# Nanobody mutations and their predicted effects on binding to HmuY

The target is the HmuY protein from unclassified Cryomorphaceae.

Target sequence: MRLTCSLGLLILFFASCEKSNNDEIIIDEAVIKFVELNASEYTVNTSDTSLAIGKYTRFSFSEGDTVSHDNWDVAFSGTTILVNGGSPFGDNQPGRSGNAAVYIATGIMSDIKTVDVSKFIQDNTNSPAIANDYGFSDKGWCSYSGAPNHIISPIPGKILVFRTHDGKHYAKMEILNFYDTPITSQYGGYYTFNYVYQSDNN

Starting nanobody (VHH), numbered sequentially like the target: EVQLVESGGGLVQAGGSLRLSCVASGISVGFRLMAWYRQPPGNERDWVATIINRGTFYADSVKGRFTVSRDNAKNTLYLQMNSLEPEDTATYYCWDNRNNIWGQGTLVTVSS

In silico complex, binder last:
């Protein structure tokens, strides 16, 4: 079959080009950064907790700090974590002006050395990219102890892998704590995390 | 003064439904860790359900039958109880974790 041989050759050329362009994106350990940030939903300059609803603490991996501009990568409010990509899924969320995305890997931070771009999820109207289900699925970051302690904790081995808002850079994050030290609020929202930011495409 | 007042208890046949309310005063129910507990006659208080931020959690014995929710505009915590069983007979209490404040309770009796 002469046409099948010609088509097979074109397919091989196509497949070879695509495979050579699918270089692994490396997010190996270079510089680990440590962050503490306040994303509590309760009492922002008032005793009325209803005024805290919709207050999201925005963070930029490249700037290494919280930001007030629209070029944020990840945002926090209570146990809710947003990416700057896709669509809002809740009331009073910031609009998504970027191309950020996330997935959760399982393992040790130093062992997560590459990015699997096929796993990236963005926020959408009916489903957050990071589940807020307190350990009922494998797509969330935290669990709740139940009574009597009523503690929210990061799930060991959950590593958040991000694409940044510009669609061109990557980070990995391990959330270490959800409370301030010493604990002043049982409701948490005081994030402690490590992250690695990879600014060069591999 | 911080107060929690439960209501909505009563007598119901097995398989029936009830909705309990807990009206708060002196605090806002929004975003607080609040819970429902129950005390069966002659027994200790047992945890039933918790609401914290937007998450809800249930004891295994009530999961799938009970739903906790809150209405911030009415400053009220709810417990919707479906498919009630005689083992659900208890005095039900709402609880505010931060202040360790309990309501006075509302009695639920489930007849077979």
């Amino acid at each position: 079959m002469r046409l099948t041989c010609s088509l097979g050759l074109l397919i091989l050329f196509f497949a070879s080009c695509e495979k050579s362009n699918n270089d692994e994106i490396i997010i190996d350990e270079a510089v680990i950064k440590f962050v503490e940030l306040n994303a509590s939903e309760y009492t922002v300059n008032t005793s009325d907790t209803s005024l805290a609803i919709g207050k999201y603490t925005r963070f930029s991996f490249s700037e290494g700090d919280t930001v007030s501009h629209d070029n944020w990568d990840v945002a926090f409010s209570g146990t809710t974590i947003l990416v700057n990509g896709g669509s809002p899924f809740g009331d009073n969320q910031p609009g998504r002006s970027g191309n950020a995305a996330v997935y959760i890997a399982t393992g040790i931070m130093s062992d997560i050395k590459t990015v699997d771009v096929s796993k990236f999820i963005q926020d959408n109207t009916n489903s957050p990219a990071i589940a807020n289900d307190y350990g009922f699925s494998d797509k969330g970051w935290c669990s709740y102890s139940g009574a009597p302690n009523h503690i929210i904790s990061p799930i060991p081995g959950k590593i958040l892998v991000f694409r940044t808002h510009d669609g061109k850079h990557y980070a990995k994050m391990e959330i270490l704590n959800f409370y301030d030290t010493p604990i002043t609020s049982q409701y948490g929202g005081y994030y402690t995390f490590n992250y690695v930011y990879q600014s060069d495409n591999n | 003064e911080v107060q929690l007042v439960e209501s909505g208890g009563g007598l119901v046949q097995a398989g029936g439904s009830l909705r309990l309310s807990c009206v708060a005063s002196g605090i806002s129910v929004g975003f607080r860790l609040m819970a429902w507990y129950r005390q069966p006659p002659g027994n200790e208080r047992d945890w039933v359900a918790t609401i914290i931020n937007r998450g809800t959690f249930y004891a295994d014995s009530v999961k799938g039958r009970f739903t906790v929710s809150r209405d911030n505009a009415k400053n009220t915590l709810y417990l919707q109880m479906n498919s009630l069983e005689p083992e659900d007979t208890a005095t039900y209490y709402c609880w505010d974790n931060r202040n360790n404040i309990w309501g006075q309770g509302t009695l639920v009796t489930v007849s077979s």

All structures and binding effects described here are computed, not measured.

## 1. I52T

The first step replaces I52 in the nanobody's CDR2 with a smaller, polar threonine. The starting design, which serves as the parent, cannot be placed reliably on the target, so I52 has no assignable contacts. The mutation is predicted to be deleterious, and the mutant's position is equally uncertain.

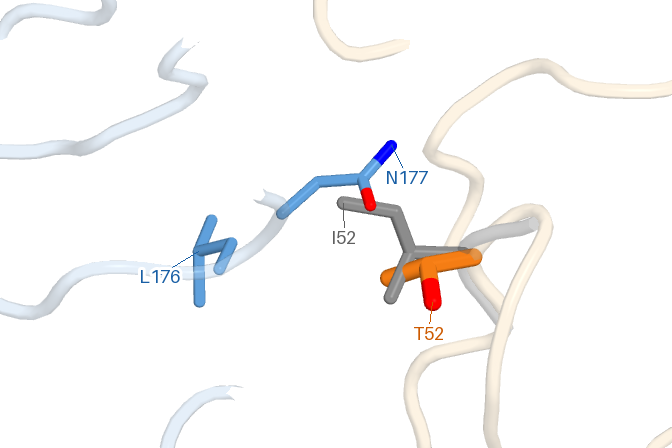
I52T near target L176 and N177, with the parent overlaid on the new pose (old side chain gray, new one orange, target residues blue). Here and below, any dashes link polar atoms that lie close in one sampled model; the text goes by what most predictions agree on, which may be fewer bonds.

## 2. I52W

The same isoleucine, with no known partner, becomes a bulky tryptophan. This too is predicted to be deleterious. No dependable binding mode emerges to explain why.

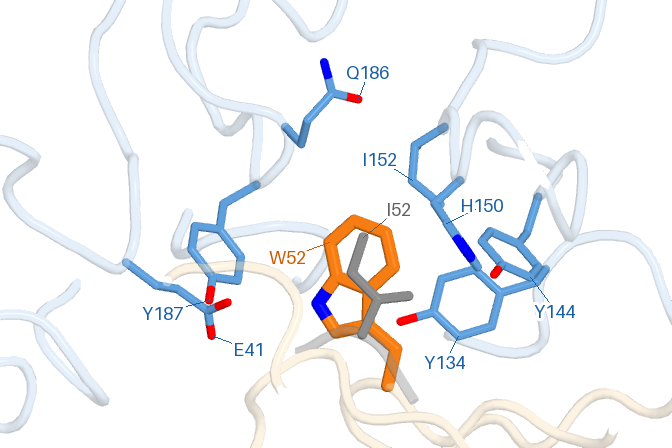
I52W with target E41, Y134, Y144, H150, I152, Q186 and Y187.

## 3. L33V

In CDR1, L33, whose contacts are likewise undefined, is shortened to valine. A deleterious effect is predicted. The complex remains too uncertain for a structural interpretation.

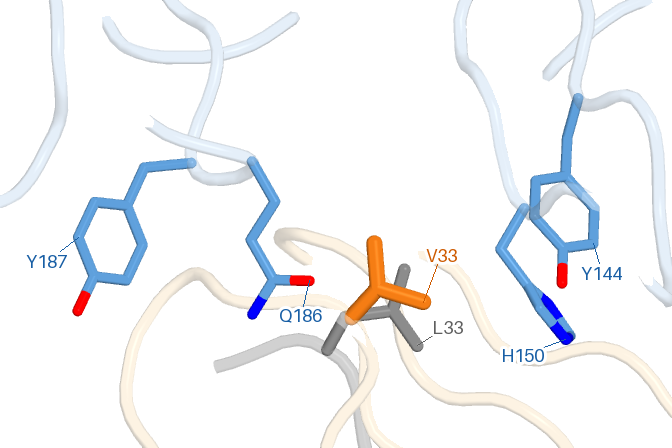
L33V with target Y144, H150, Q186 and Y187.

## 4. R54G+G55D+F57A

These CDR2 mutations remove a positive charge, add a negative one and delete an aromatic ring, all at positions without established contacts. The combination is predicted to be deleterious. The nanobody still lacks a credible placement, and the individual effects cannot be separated.

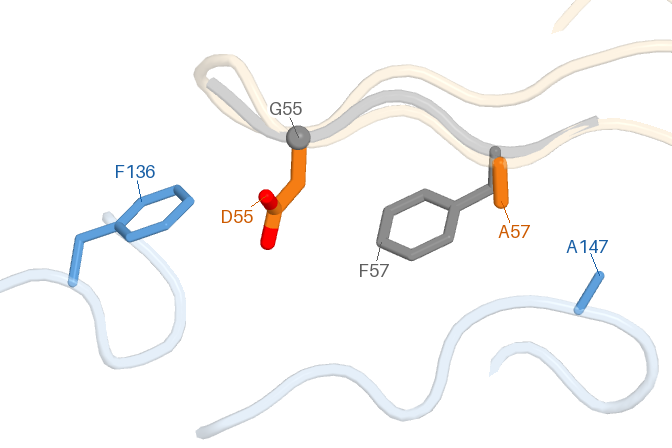
F57A and G55D near target F136 and A147, with the parent overlaid on the new pose.

## 5. G30Q+T50M+N97Q

One residue in each CDR is enlarged, none having an identifiable partner in the parent. Together, the mutations are predicted to be deleterious. With the orientation unresolved, the cause is unknown.

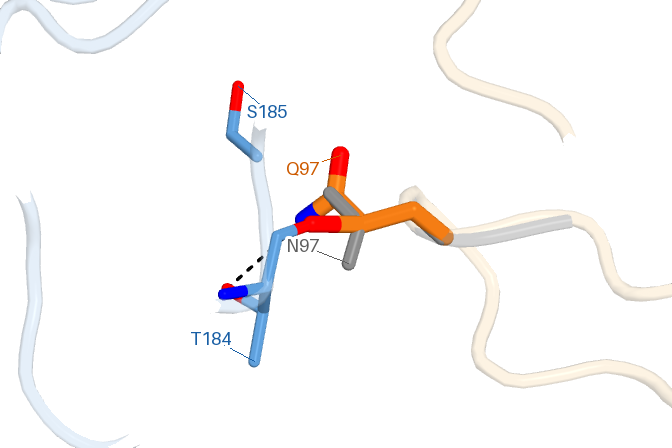
N97Q near target T184 and S185, with the parent overlaid on the new pose.

## 6. I52D

This step puts a negative charge in place of I52, whose surroundings in the complex are undetermined. The prediction is again deleterious, with no trustworthy geometry. Isoleucine thus fares better than polar, bulky and acidic replacements, which may reflect a preference for a medium-sized hydrophobic side chain.

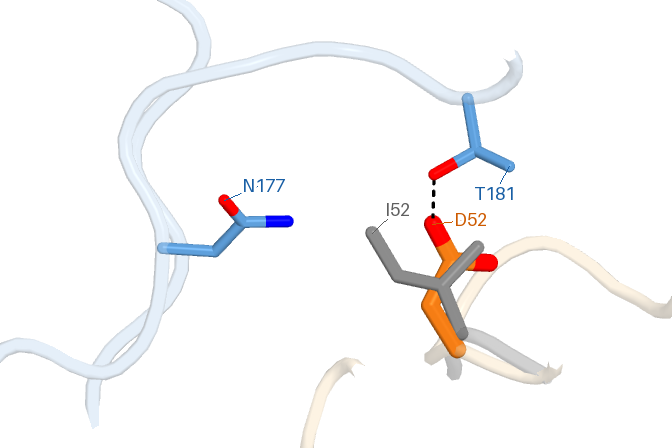
I52D near target N177 and T181, with the parent overlaid on the new pose.

## 7. N53D

The neighboring N53, also without defined contacts, exchanges its amide for a carboxylate of similar shape. The mutation is predicted to be strongly beneficial, and this design becomes the parent.

The nanobody now adopts a defined pose, in which D53 forms hydrogen bonds with target T80 and N132. A carboxylate is a good acceptor for hydroxyl and amide groups, so it plausibly helps to settle an otherwise poorly anchored CDR2.

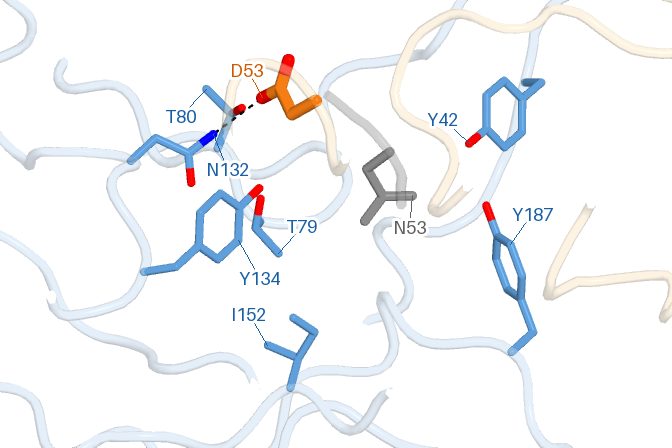
N53D with target Y42, T79, T80, N132, Y134, I152 and Y187.

## 8. N97L

In CDR3, N97 only grazes target H150 and Q186. Replacing it with leucine is predicted to be deleterious, so the parent is retained. L97 rests against target Y187, and the nanobody shifts, bringing its framework residue N75 against target L51. These added contacts do not explain the loss, although the shifted pose may fit less well overall.

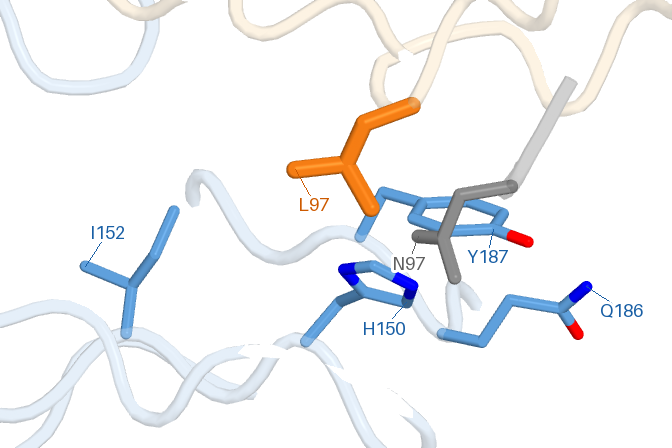
N97L with target H150, I152, Q186 and Y187.

## 9. S28T

S28 in CDR1 lies against target A52 and forms a hydrogen bond with its backbone. Conversion to threonine is predicted to be neutral, and the parent stays. T28 keeps the contact but loses the hydrogen bond, suggesting that this bond contributes little.

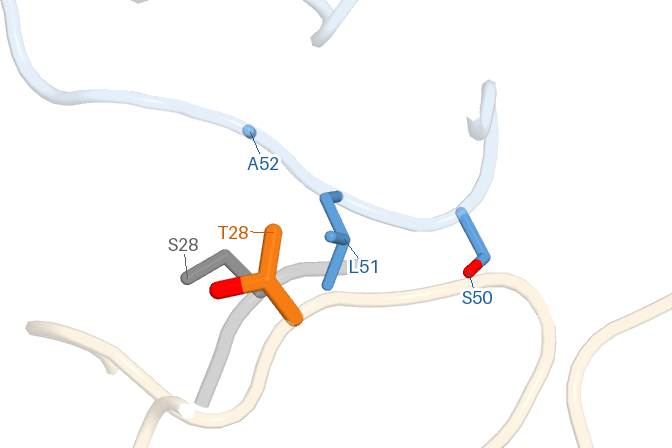
S28T with target S50, L51 and A52.

## 10. S28N

The same serine, hydrogen-bonded to the backbone of target A52, is changed to asparagine. The predicted effect is neutral, and the mutation is not carried forward. Like threonine, N28 touches A52 without the bond, so the position appears tolerant of small polar residues.

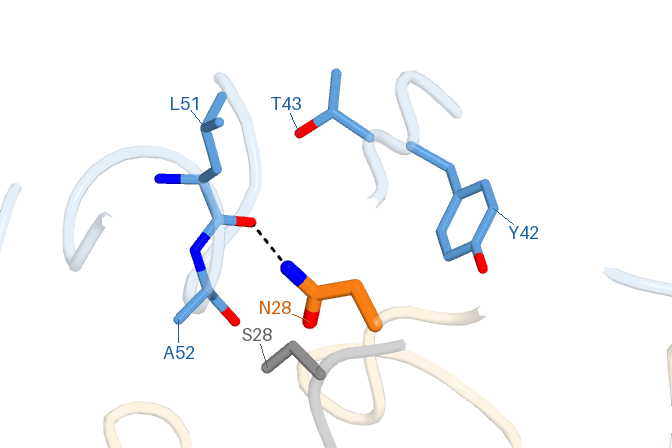
S28N with target Y42, T43, L51 and A52.

## 11. G55A+N97L+R98M

In the parent, G55 makes marginal contact with target Y134, N97 skims target H150 and Q186, and R98 leans on target Y187. Making all three more hydrophobic is predicted to be beneficial, and the triple mutant becomes the parent.

A55 now sits against target Y134, L97 against H150 and Y187, and M98 against Y42 and Y187. The pose shifts, bringing nanobody F57 onto target F136. In exchange, nanobody S28 loses its hydrogen bond to target A52, while F31 and L33 separate from target G54 and H150, respectively.

Nonpolar side chains probably suit these aromatic surfaces well enough to offset the losses. Because N97L alone is predicted to be deleterious, the gain seems to require G55A, R98M or both, but neither is tested separately.

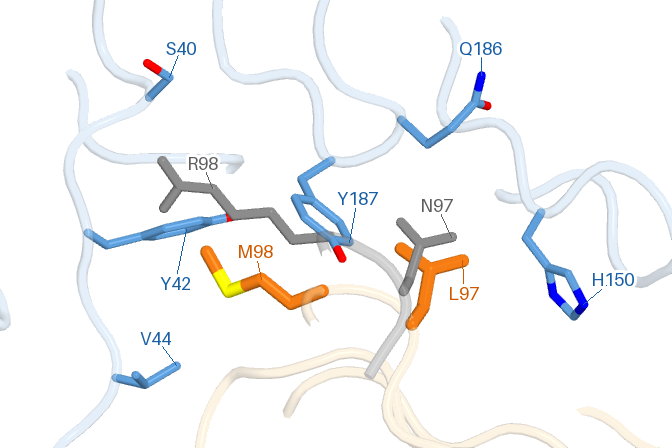
R98M and N97L with target S40, Y42, V44, H150, Q186 and Y187.

## 12. R32V+D53P+F57E

Nanobody R32 brushes target V44, D53 forms a hydrogen bond with target N132, and F57 nestles among target Y134, F136 and Y144. Replacing them is predicted to be strongly deleterious, and the defined pose disappears. Proline cannot reproduce the aspartate's hydrogen bond, and glutamate brings charge to an aromatic patch. Either could be responsible, and a contribution from R32V cannot be excluded.

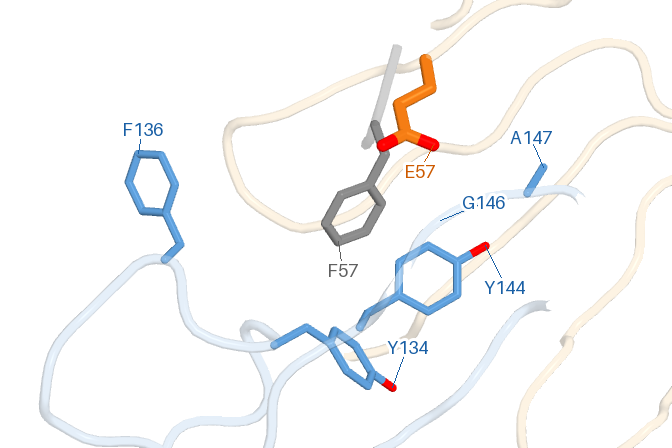
F57E with target Y134, F136, Y144, G146 and A147.

## 13. I27L+D53S+L97M

In the parent, I27 lightly touches target V44 and N45, D53 bonds to target N132, and L97 contacts target H150 and Y187. A strongly deleterious effect is predicted for the three substitutions together.

L27 has no consistent partner, S53 only grazes target N132 and Y134, and M97 trades target H150 for Q186 while keeping Y187. As the pose moves, nanobody F31 leaves target I53, and F57 leaves target F136. Serine may be too short to sustain the hydrogen bond, but the loss cannot be assigned to one mutation.

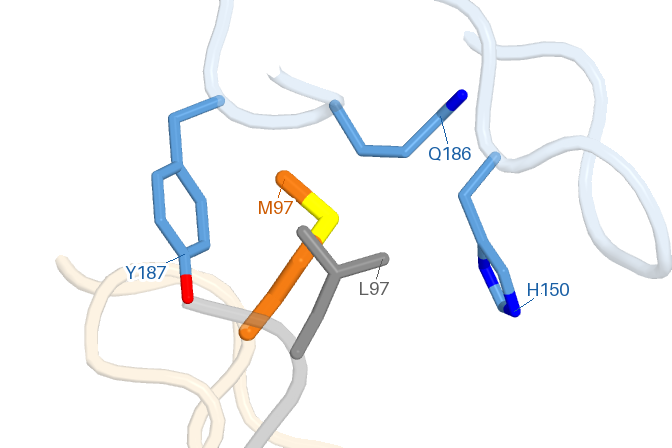
L97M with target H150, Q186 and Y187.

## 14. F57I

Here F57, which contacts target Y134, F136 and Y144, alone becomes isoleucine. The change is predicted to be strongly deleterious, leaving the nanobody without a reliable placement. Hydrophobicity by itself appears insufficient: a smaller, branched side chain probably cannot span this aromatic cluster as a flat ring does.

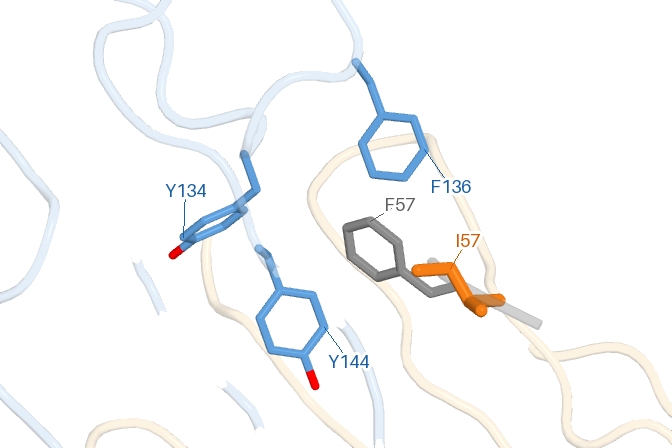
F57I with target Y134, F136 and Y144.

## 15. I27V+T56S+F57T

Nanobody I27 and T56 make glancing contacts, the first with target V44 and N45 and the second with F136, while F57 occupies the aromatic cluster. Shrinking all three is predicted to be strongly deleterious. The binding mode again becomes uncertain. Removal of the ring is the likeliest cause, given step 14, although the other mutations may contribute.

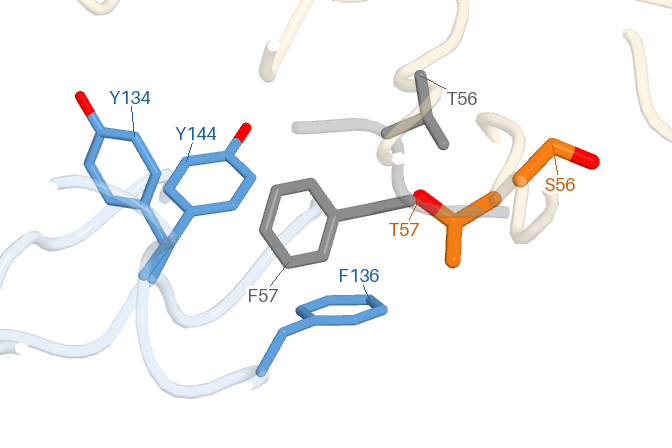
F57T and T56S with target Y134, F136 and Y144.

## 16. D53N

This step returns D53, the hydrogen-bond partner of target N132, to its original asparagine. The reversion is predicted to be neutral, and the parent keeps aspartate.

In a shifted pose, N53 forms a hydrogen bond with target Y134 instead. The charge introduced in step 7 therefore seems dispensable in this background, perhaps because the mutations from step 11 now help to hold the nanobody in place.

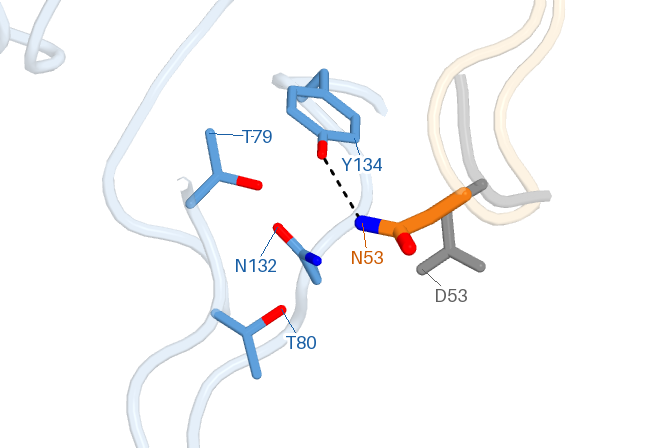
D53N with target T79, T80, N132 and Y134.

## 17. L97V

L97, which touches both target H150 and Y187, is shortened to valine. The mutation is predicted to be strongly deleterious. V97 retains H150 but no longer reaches Y187, and the nanobody moves, separating its F31 from target I53. In this parent, leucine's extra length seems necessary to bridge the two rings.

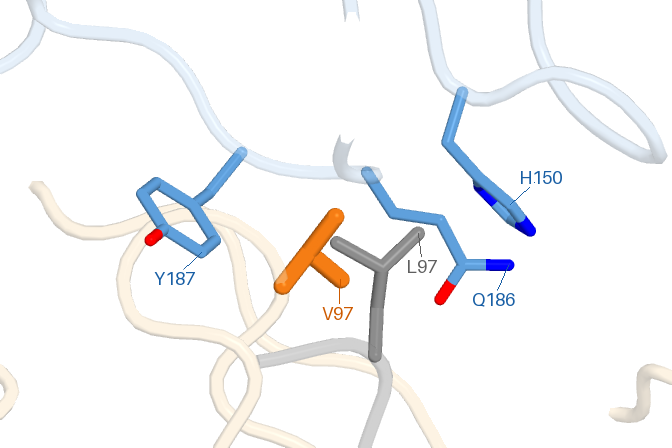
L97V with target H150, Q186 and Y187.

## What the predictions favor

The best design is the parent from step 11, carrying N53D+G55A+N97L+R98M. It is predicted to bind far better than the starting design, although its modelled interface is only moderately confident.

Final sequence: EVQLVESGGGLVQAGGSLRLSCVASGISVGFRLMAWYRQPPGNERDWVATIIDRATFYADSVKGRFTVSRDNAKNTLYLQMNSLEPEDTATYYCWDLMNNIWGQGTLVTVSS

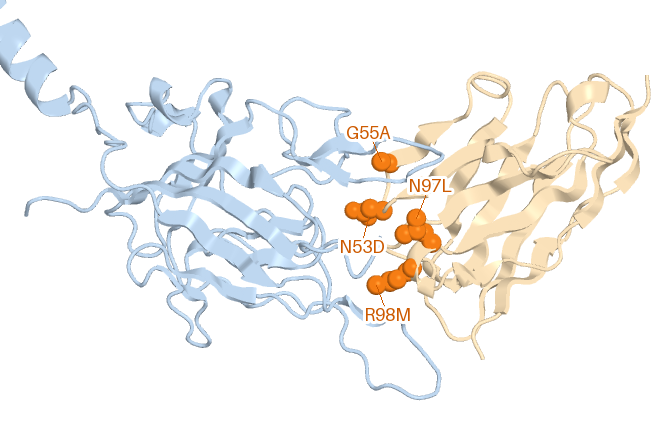
The final complex, with the target pale blue, the nanobody pale orange and side chains that differ from the start shown as orange spheres.

The predictions favor a binder that covers two largely aromatic patches. The first, target Y134, F136 and Y144, calls for an aromatic ring at nanobody position 57, supported by I52 and A55. Nanobody L33 and T50 also contact target Y144, with T50 forming a hydrogen bond. Nearby, position 53 suits a hydrogen-bonding side chain: aspartate is favored at the outset, while asparagine serves about as well in the final background.

The second patch, target Y42, H150 and Y187, favors nonpolar side chains with enough reach, here L97 and M98, although leucine gives a predicted gain only alongside G55A and R98M. Nanobody W95 lies against target H150, and framework Y37 forms a hydrogen bond with it. Nanobody F31 and W47 meet target I53 and A147, respectively. These supporting contacts are not tested by mutation.

Position 28 tolerates small polar substitutions, with no predicted gain. The predictions argue against removing the ring at 57, shortening L97 or L33, and replacing I52 with polar, acidic or very bulky residues. Proline and serine at 53 also warrant caution, though each is tested only alongside other mutations.